The target, an ACT domain-containing protein from Verrucomicrobiota: MSHSSLILTLSGRDQPGLVERLASVITKHNGNWEQSRMAHLAQRFVGLLEVHVASDQAAALCDALRELPDLELTMHVEERTPASSGPYFSLELVGTDQPGIVEKISRALATANVNIEELSTATEAAPDSGAPLFRAVMRLSGSGENARDAIQTELEAIAHDLMVDLKVIK

The starting design, a 70-residue minibinder: GDFLLIKLPEDGEASYILLFINSDGDPAVFTGDVENGEPPIDISDETDIADFERLAAENEALRPLKVRRR

Structure prediction before any mutation:
Amino acid sequence: MSHSSLILTLSGRDQPGLVERLASVITKHNGNWEQSRMAHLAQRFVGLLEVHVASDQAAALCDALRELPDLELTMHVEERTPASSGPYFSLELVGTDQPGIVEKISRALATANVNIEELSTATEAAPDSGAPLFRAVMRLSGSGENARDAIQTELEAIAHDLMVDLKVIK
Amino acid sequence: GDFLLIKLPEDGEASYILLFINSDGDPAVFTGDVENGEPPIDISDETDIADFERLAAENEALRPLKVRRR
């Protein structure tokens, strides 16, 4: 039996039962909820979802999903999902909040041929001083066993530029 | 003070890059690896060590870092 991967991006006004309604439609079409990343962000529910479904059911499932009220969907049907590749590793960052941190870090990662698989960021107040702190956690994948060394090399190369921006703000 | 700490963790080891504005108002960059119990951050200048210790007293995220003198 041939199967398809249905990849969704979704957003909608946050309201109770949204996930239940999505899951119900998927189950009705004998789809399997695979990977997902979903969150409440501001006043909206947003996310990514992968569903496996028999290829002869994919069109019907897409049509049923489009009929769900209060959701904006982008849907893409693939015949197979590319295999995830490793190795995976993480980068954790904490520091004084400053403009351009993500841009500069992501540029260094790109130069090192490292992909950002997930990125989570937050701004918080330091417990003692109340000064704004920026925190980021990244899940990364790279080419081979040298990716960590390449990242460190690139980050060291841009370190002066990162701190010069902080000095100018002062 | 202003700082940025980057950590690349792995099983039983971590690599760190620490950046901060020193007491002269200039950027300072330090690195270190924790392998086999070695301290994570190499700082040799006593003025820089004092600046780091002051910064770590104010920032809980920095307190686990140890300084290796050269």

The site had two parts: an exposed target strand running from Y88 to T96, and a neighboring helical surface from R148 to K167. The binder's first strand paired with the target strand through backbone hydrogen bonds, while side chains from its second and third strands lay against the helical surface. Throughout, residues numbered up to 70 belong to the binder, and those with higher numbers belong to the target. All structures and outcomes here were predicted by computer, and none came from an experiment.

Each mutant was built on, and compared with, the best design so far, called the template. The first was F3→H. In the binder's first strand, F3 rested against the target's V94, G95 and L133, and its backbone hydrogen-bonded to T96. The mutant ranked far worse, and it could not be placed on the target with confidence. Histidine keeps a flat ring but is smaller and more polar, so it probably made a poor cover for this largely nonpolar patch.

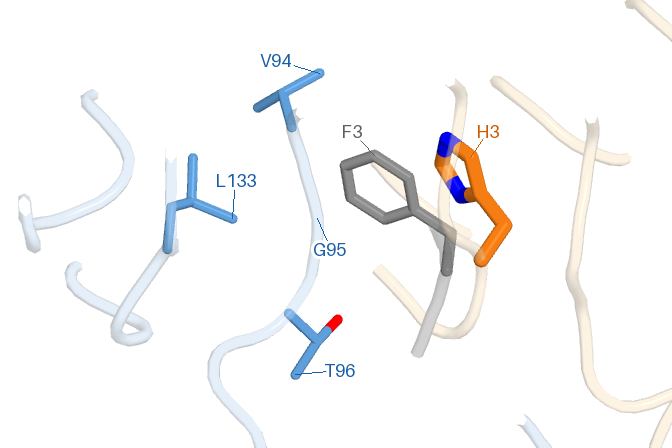
F3→H laid onto the template's pose near V94, G95, T96 and L133, with the old side chain gray, the new one orange and target residues blue. Throughout, dashed lines are the polar contacts of just the one model drawn; the text follows the consensus of the predictions, so the two can differ.

K7→L and L8→H came as a pair. K7 lay against the target's E92 and shared a backbone hydrogen bond with it, while L8 touched L91, I151 and Q152 and bonded to R148 through its backbone. Predicted affinity was lower, and the binding geometry became uncertain. Losing a positive charge beside E92 could have hurt, as could putting a polar ring among nonpolar side chains, but the two effects could not be separated.

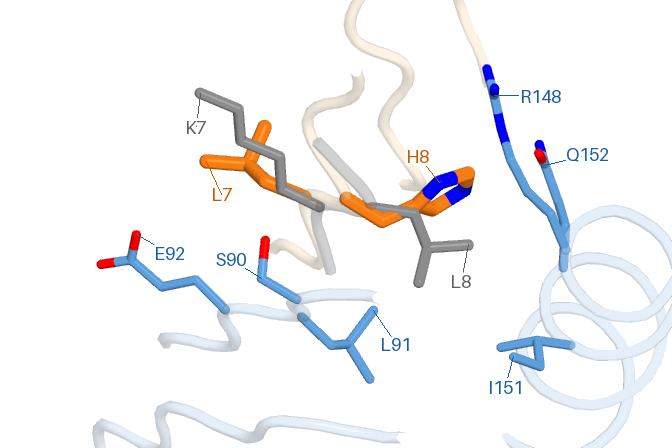
K7→L and L8→H, with target residues S90, L91, E92, R148, I151 and Q152.

The next mutant combined L8→H with L5→W. L5 both leaned on the target's V94 and paired with its backbone. This combination was predicted to be strongly deleterious, and it yielded no reliable picture of the complex. Tryptophan may have been too bulky beside the paired strands. Two losses involving H8 also cast suspicion on that histidine, although it was never tested alone.

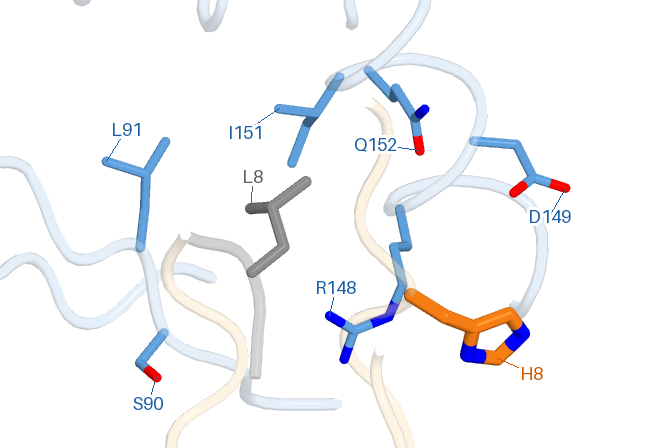
L8→H laid onto the template's pose, near target residues L91, R148, I151 and Q152.

In the second strand, F20→L replaced a ring that only grazed the target's M163. The mutation was predicted to be neutral and was not kept. L20 made equally little contact, while the neighboring I21 picked up a contact with K167. Position 20 apparently contributed too little to the interface for this hydrophobic swap to matter.

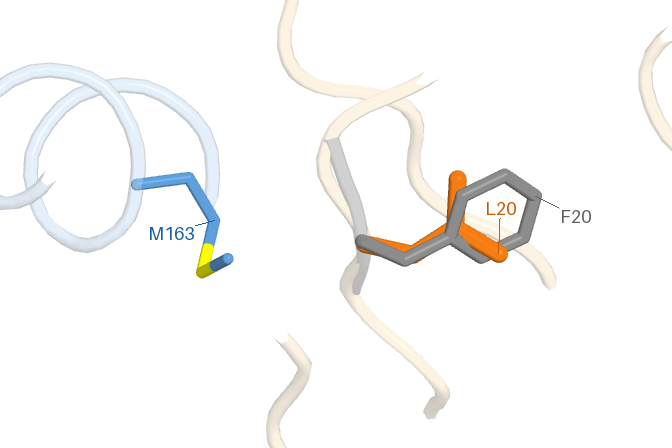
F20→L beside the target's M163.

D2→P and I21→L changed two separate spots. D2, in the loop before the first strand, touched the target's T96 and formed a salt bridge with K170; I21 sat against M163. The mutant ranked better and became the template. P2 stayed against T96 without the salt bridge, and L21 reached L166 and K167. Proline may have steadied the loop, or leucine's different branching may have suited the helical surface, but neither mutation could be credited individually.

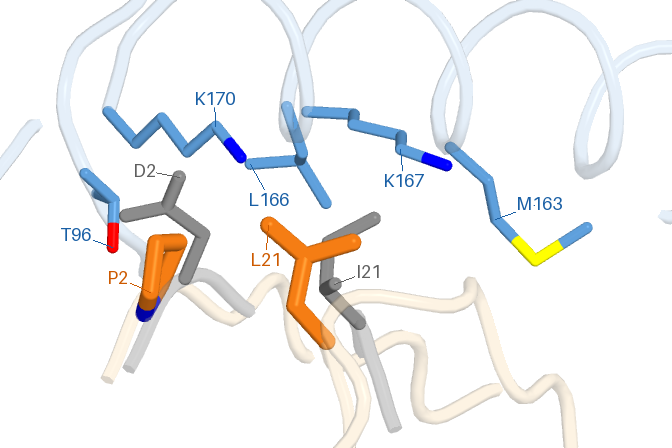
D2→P and I21→L, with target residues T96, M163, L166, K167 and K170.

F3→P returned to the phenylalanine that covered the target's V94, G95 and L133 and paired with T96. Predicted affinity was far lower, with no trustworthy bound arrangement. Proline removes both the aromatic ring and the backbone NH that a strand uses for hydrogen bonding. Together with the histidine result, this suggested that the position needed a large nonpolar side chain on a regular strand backbone.

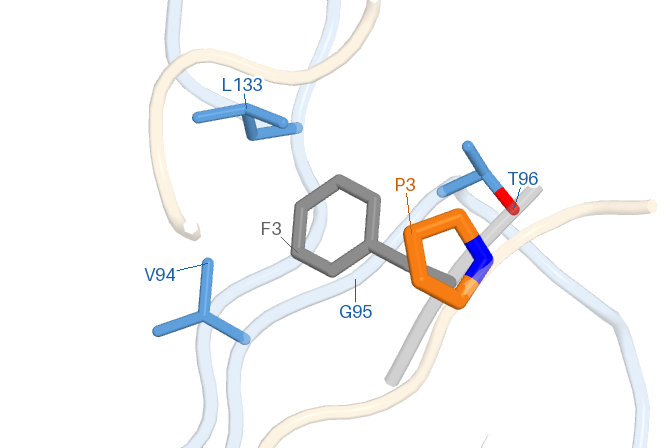
F3→P, with target residues V94, G95, T96 and L133.

Midway along the same strand, I6→E altered a residue nestled against the target's L91 and L93. It was predicted to be highly deleterious, and the binder's placement was left in doubt. The likely cause was the cost of burying a charge: glutamate would have to shed its surrounding water, and two leucine side chains offer no hydrogen bonds in return.

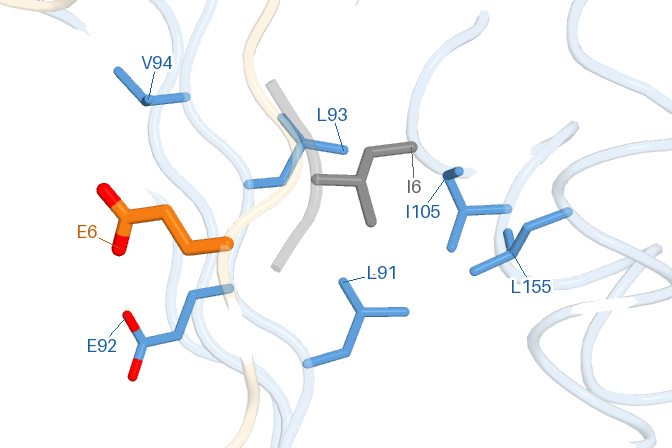
I6→E laid onto the template's pose, near target residues L91, L93, I105 and L155.

S15→D changed a second-strand serine that hydrogen-bonded to the target's R148 and Q152. The mutant ranked about the same, so the template kept its serine. D15 formed a salt bridge with R148, but contacts shifted elsewhere: G25 gained a backbone hydrogen bond to K167, for example, while D26 lost its salt bridge to that lysine. The gains and losses may simply have cancelled.

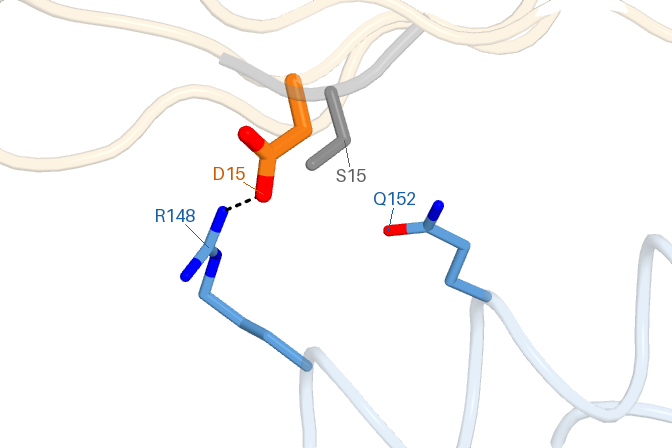
S15→D, with the target's R148 and Q152.

Another double mutant carried L8→E and L19→W. In the template, L8 sat among the target's L91, I151, Q152 and L155, and L19 met A159, L162 and M163. The pair ranked worse. E8 formed a salt bridge with R148 and still touched L91, but left I151, Q152 and L155. W19 spread across L155, E156, A159 and M163, while the binder's P2, I17 and V29 each lost a contact. The new charge pair evidently did not make up for the other changes, which may have included both poorer hydrophobic packing at position 8 and crowding at position 19.

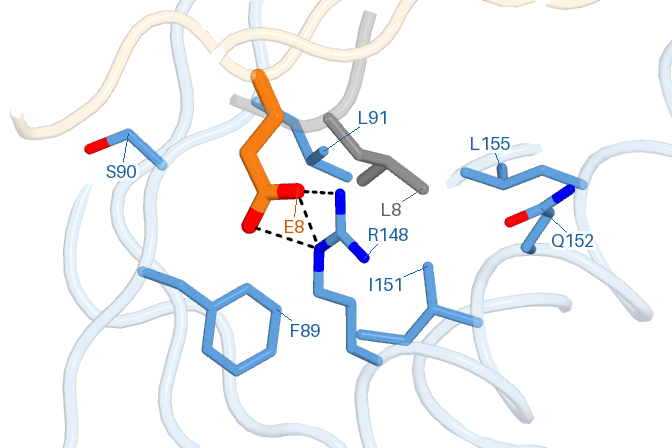
L8→E, with target residues including L91, R148, I151, Q152 and L155.

L19→P then changed only the leucine facing the target's A159, L162 and M163. Predicted affinity was much lower, and no dependable model of the complex emerged. Because position 19 lay within the binder's second strand, a reasonable inference was that proline's constrained backbone and missing NH disrupted the sheet itself.

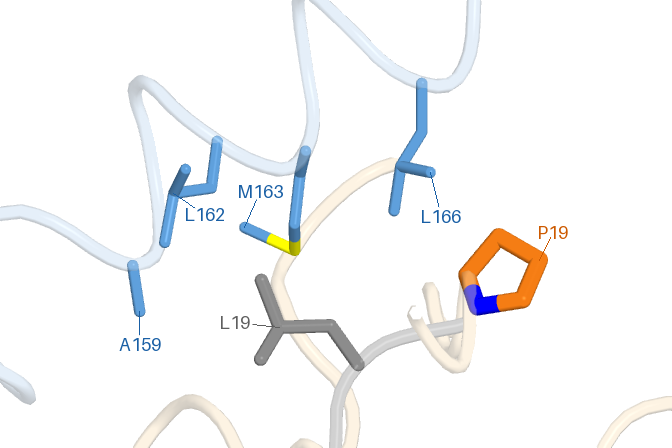
L19→P laid onto the template's pose, near target residues A159, L162, M163 and L166.

Near the end of the first strand, P9→V replaced a proline that touched the target's S90 and E92. The mutation was predicted to be beneficial and was carried forward. V9 formed a backbone hydrogen bond with S90, extending the pairing between the two proteins. Among other shifts, E10 settled against F89 and gave up its salt bridge with R148. Valine favors strands and has the backbone NH that proline lacks, which probably explained the gain.

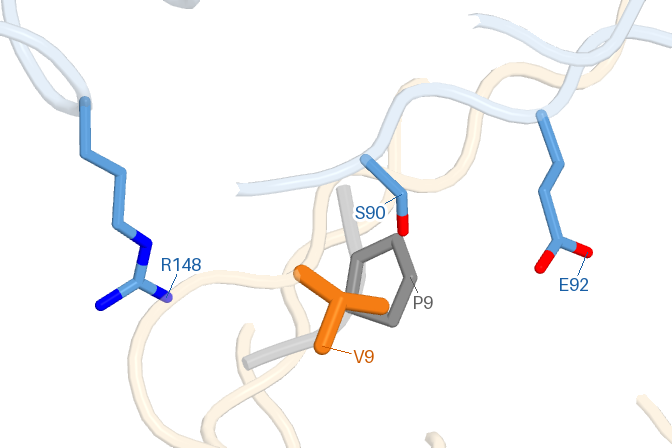
P9→V, with target residues S90, E92 and R148.

On this template, L19→A shortened a side chain that was now in contact with the target's A159 and M163. Predicted affinity was higher, and the mutant became the new template. A19 touched only A159, but L4 now reached that residue too, and L8 gained Q152 and L155. In exchange, L8 no longer rested on R148, nor V29 on A159. A small side chain may have let the sheet settle more comfortably against the helix. That reading fit the earlier mutants, since alanine has neither tryptophan's bulk nor proline's backbone constraints.

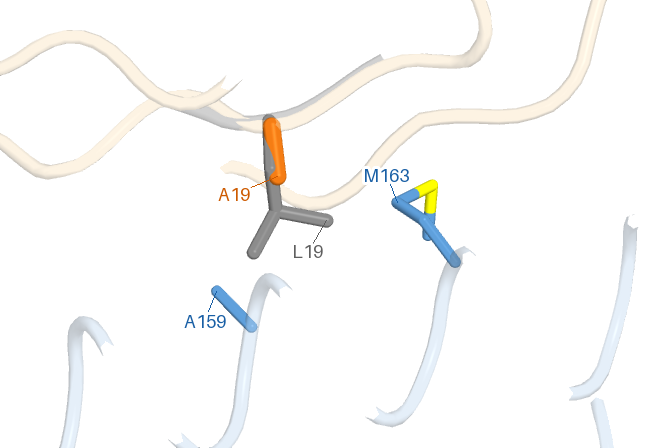
L19→A, with the target's A159 and M163.

G25→E and D33→E both fell in the third strand. G25 only brushed the target's K167, and D33 had no consistent partner on the target. Predicted affinity was essentially unchanged, and the template stayed as it was. E25 remained at the fringe of K167, and E33 found no lasting contact. An opposite charge nearby was seemingly not enough to create a useful salt bridge.

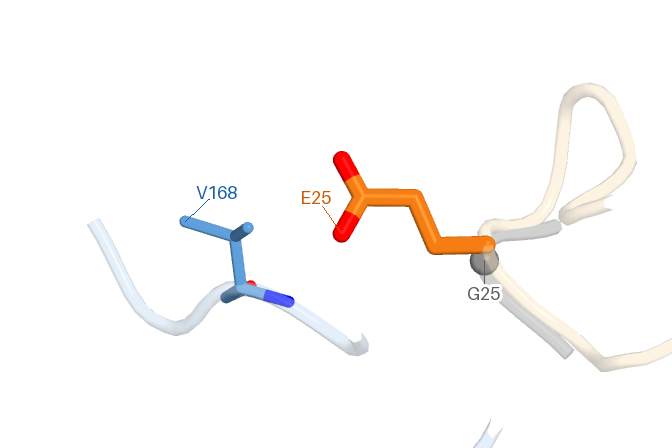
G25→E near the target's V168.

In the same strand, T31→N exchanged a threonine that lay against the target's E156. The result ranked level with the template and was not adopted. N31 hydrogen-bonded to E156, apparently trading one modest interaction for another of similar value. A surface hydrogen bond often adds little, because water can satisfy both partners as well.

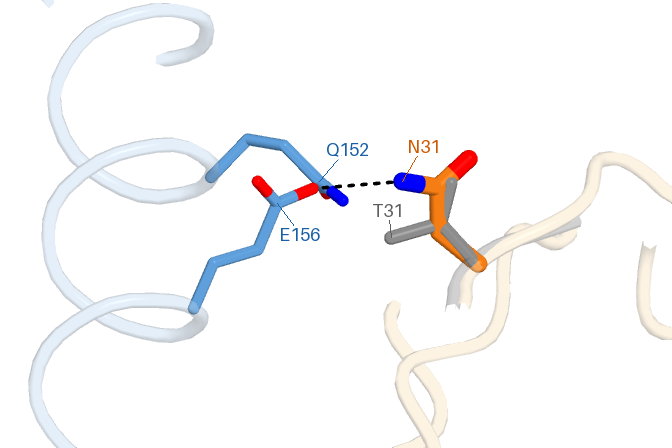
T31→N, with the target's Q152 and E156.

A57→L enlarged a residue in the binder's helix that made only glancing contact with D128, in a target loop. It was predicted to be neutral, and alanine was retained. L57 had no persistent contact with the target, so its extra hydrophobic surface presumably went unused.

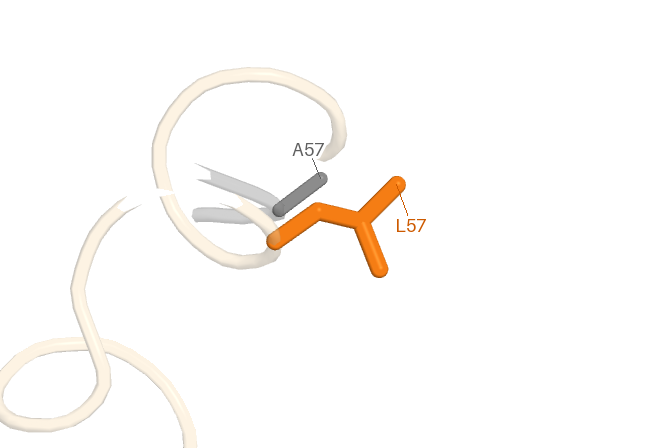
A57→L, with no target residue close enough to be drawn.

A19→S and P27→V were made together. A19 touched the target's A159, and P27 lay across H160, M163 and V164. The mutant ranked neither clearly better nor worse, and it was not carried forward. S19 kept the A159 contact and added a hydrogen bond to that residue's backbone, V27 covered the same residues as proline had, and L8 lost touch with Q152. The result was consistent with a preference for small residues at position 19, though the two mutations could have offset each other.

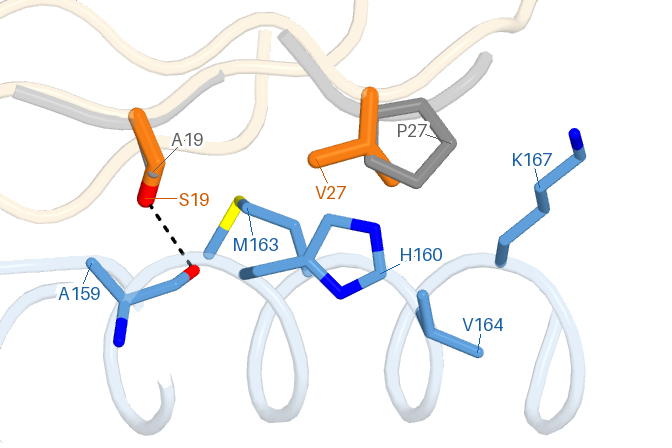
A19→S and P27→V, with target residues A159, H160, M163, V164 and K167.

The best design overall carried D2→P, P9→V, L19→A and I21→L. It ranked far better than the starting design, and its interface was predicted with confidence.

Its sequence: GPFLLIKLVEDGEASYILAFLNSDGDPAVFTGDVENGEPPIDISDETDIADFERLAAENEALRPLKVRRR

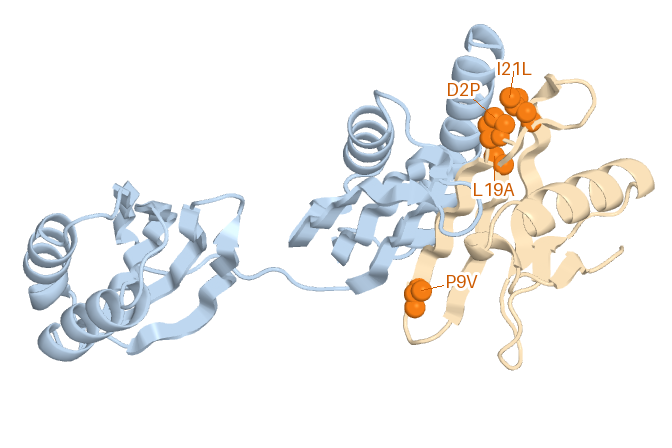
The whole final complex, with the target pale blue, the binder pale orange and the side chains that differ from the start shown as orange spheres.

Against this target, the predictions favored a binder strand that paired along the exposed edge from S90 to T96, using the backbones of binder positions 3, 5, 7 and 9. That strand did best with nonpolar side chains at its main packing positions: phenylalanine at 3 over the target's V94, G95 and L133, isoleucine at 6 against L91, L93 and L155, and probably leucine at 8 against L91 and I151. Position 9 favored valine, whose backbone could continue the pairing. Facing the helical surface, the preferred arrangement was a small residue at 19 opposite A159, flanked in the best design by the larger hydrophobic I17 and L21.

The predictions argued against histidine at 3, a charge at 6, and proline at strand positions 3, 9 or 19, although proline was acceptable in the loop at 2. Polar residues at 8 and tryptophan at 5 or 19 also looked unfavorable, but that evidence came only from double mutants. New polar contacts at 15 and 31, and substitutions at the margins of the site, made little predicted difference. Continuous backbone pairing and well-fitted nonpolar side chains appeared to matter most.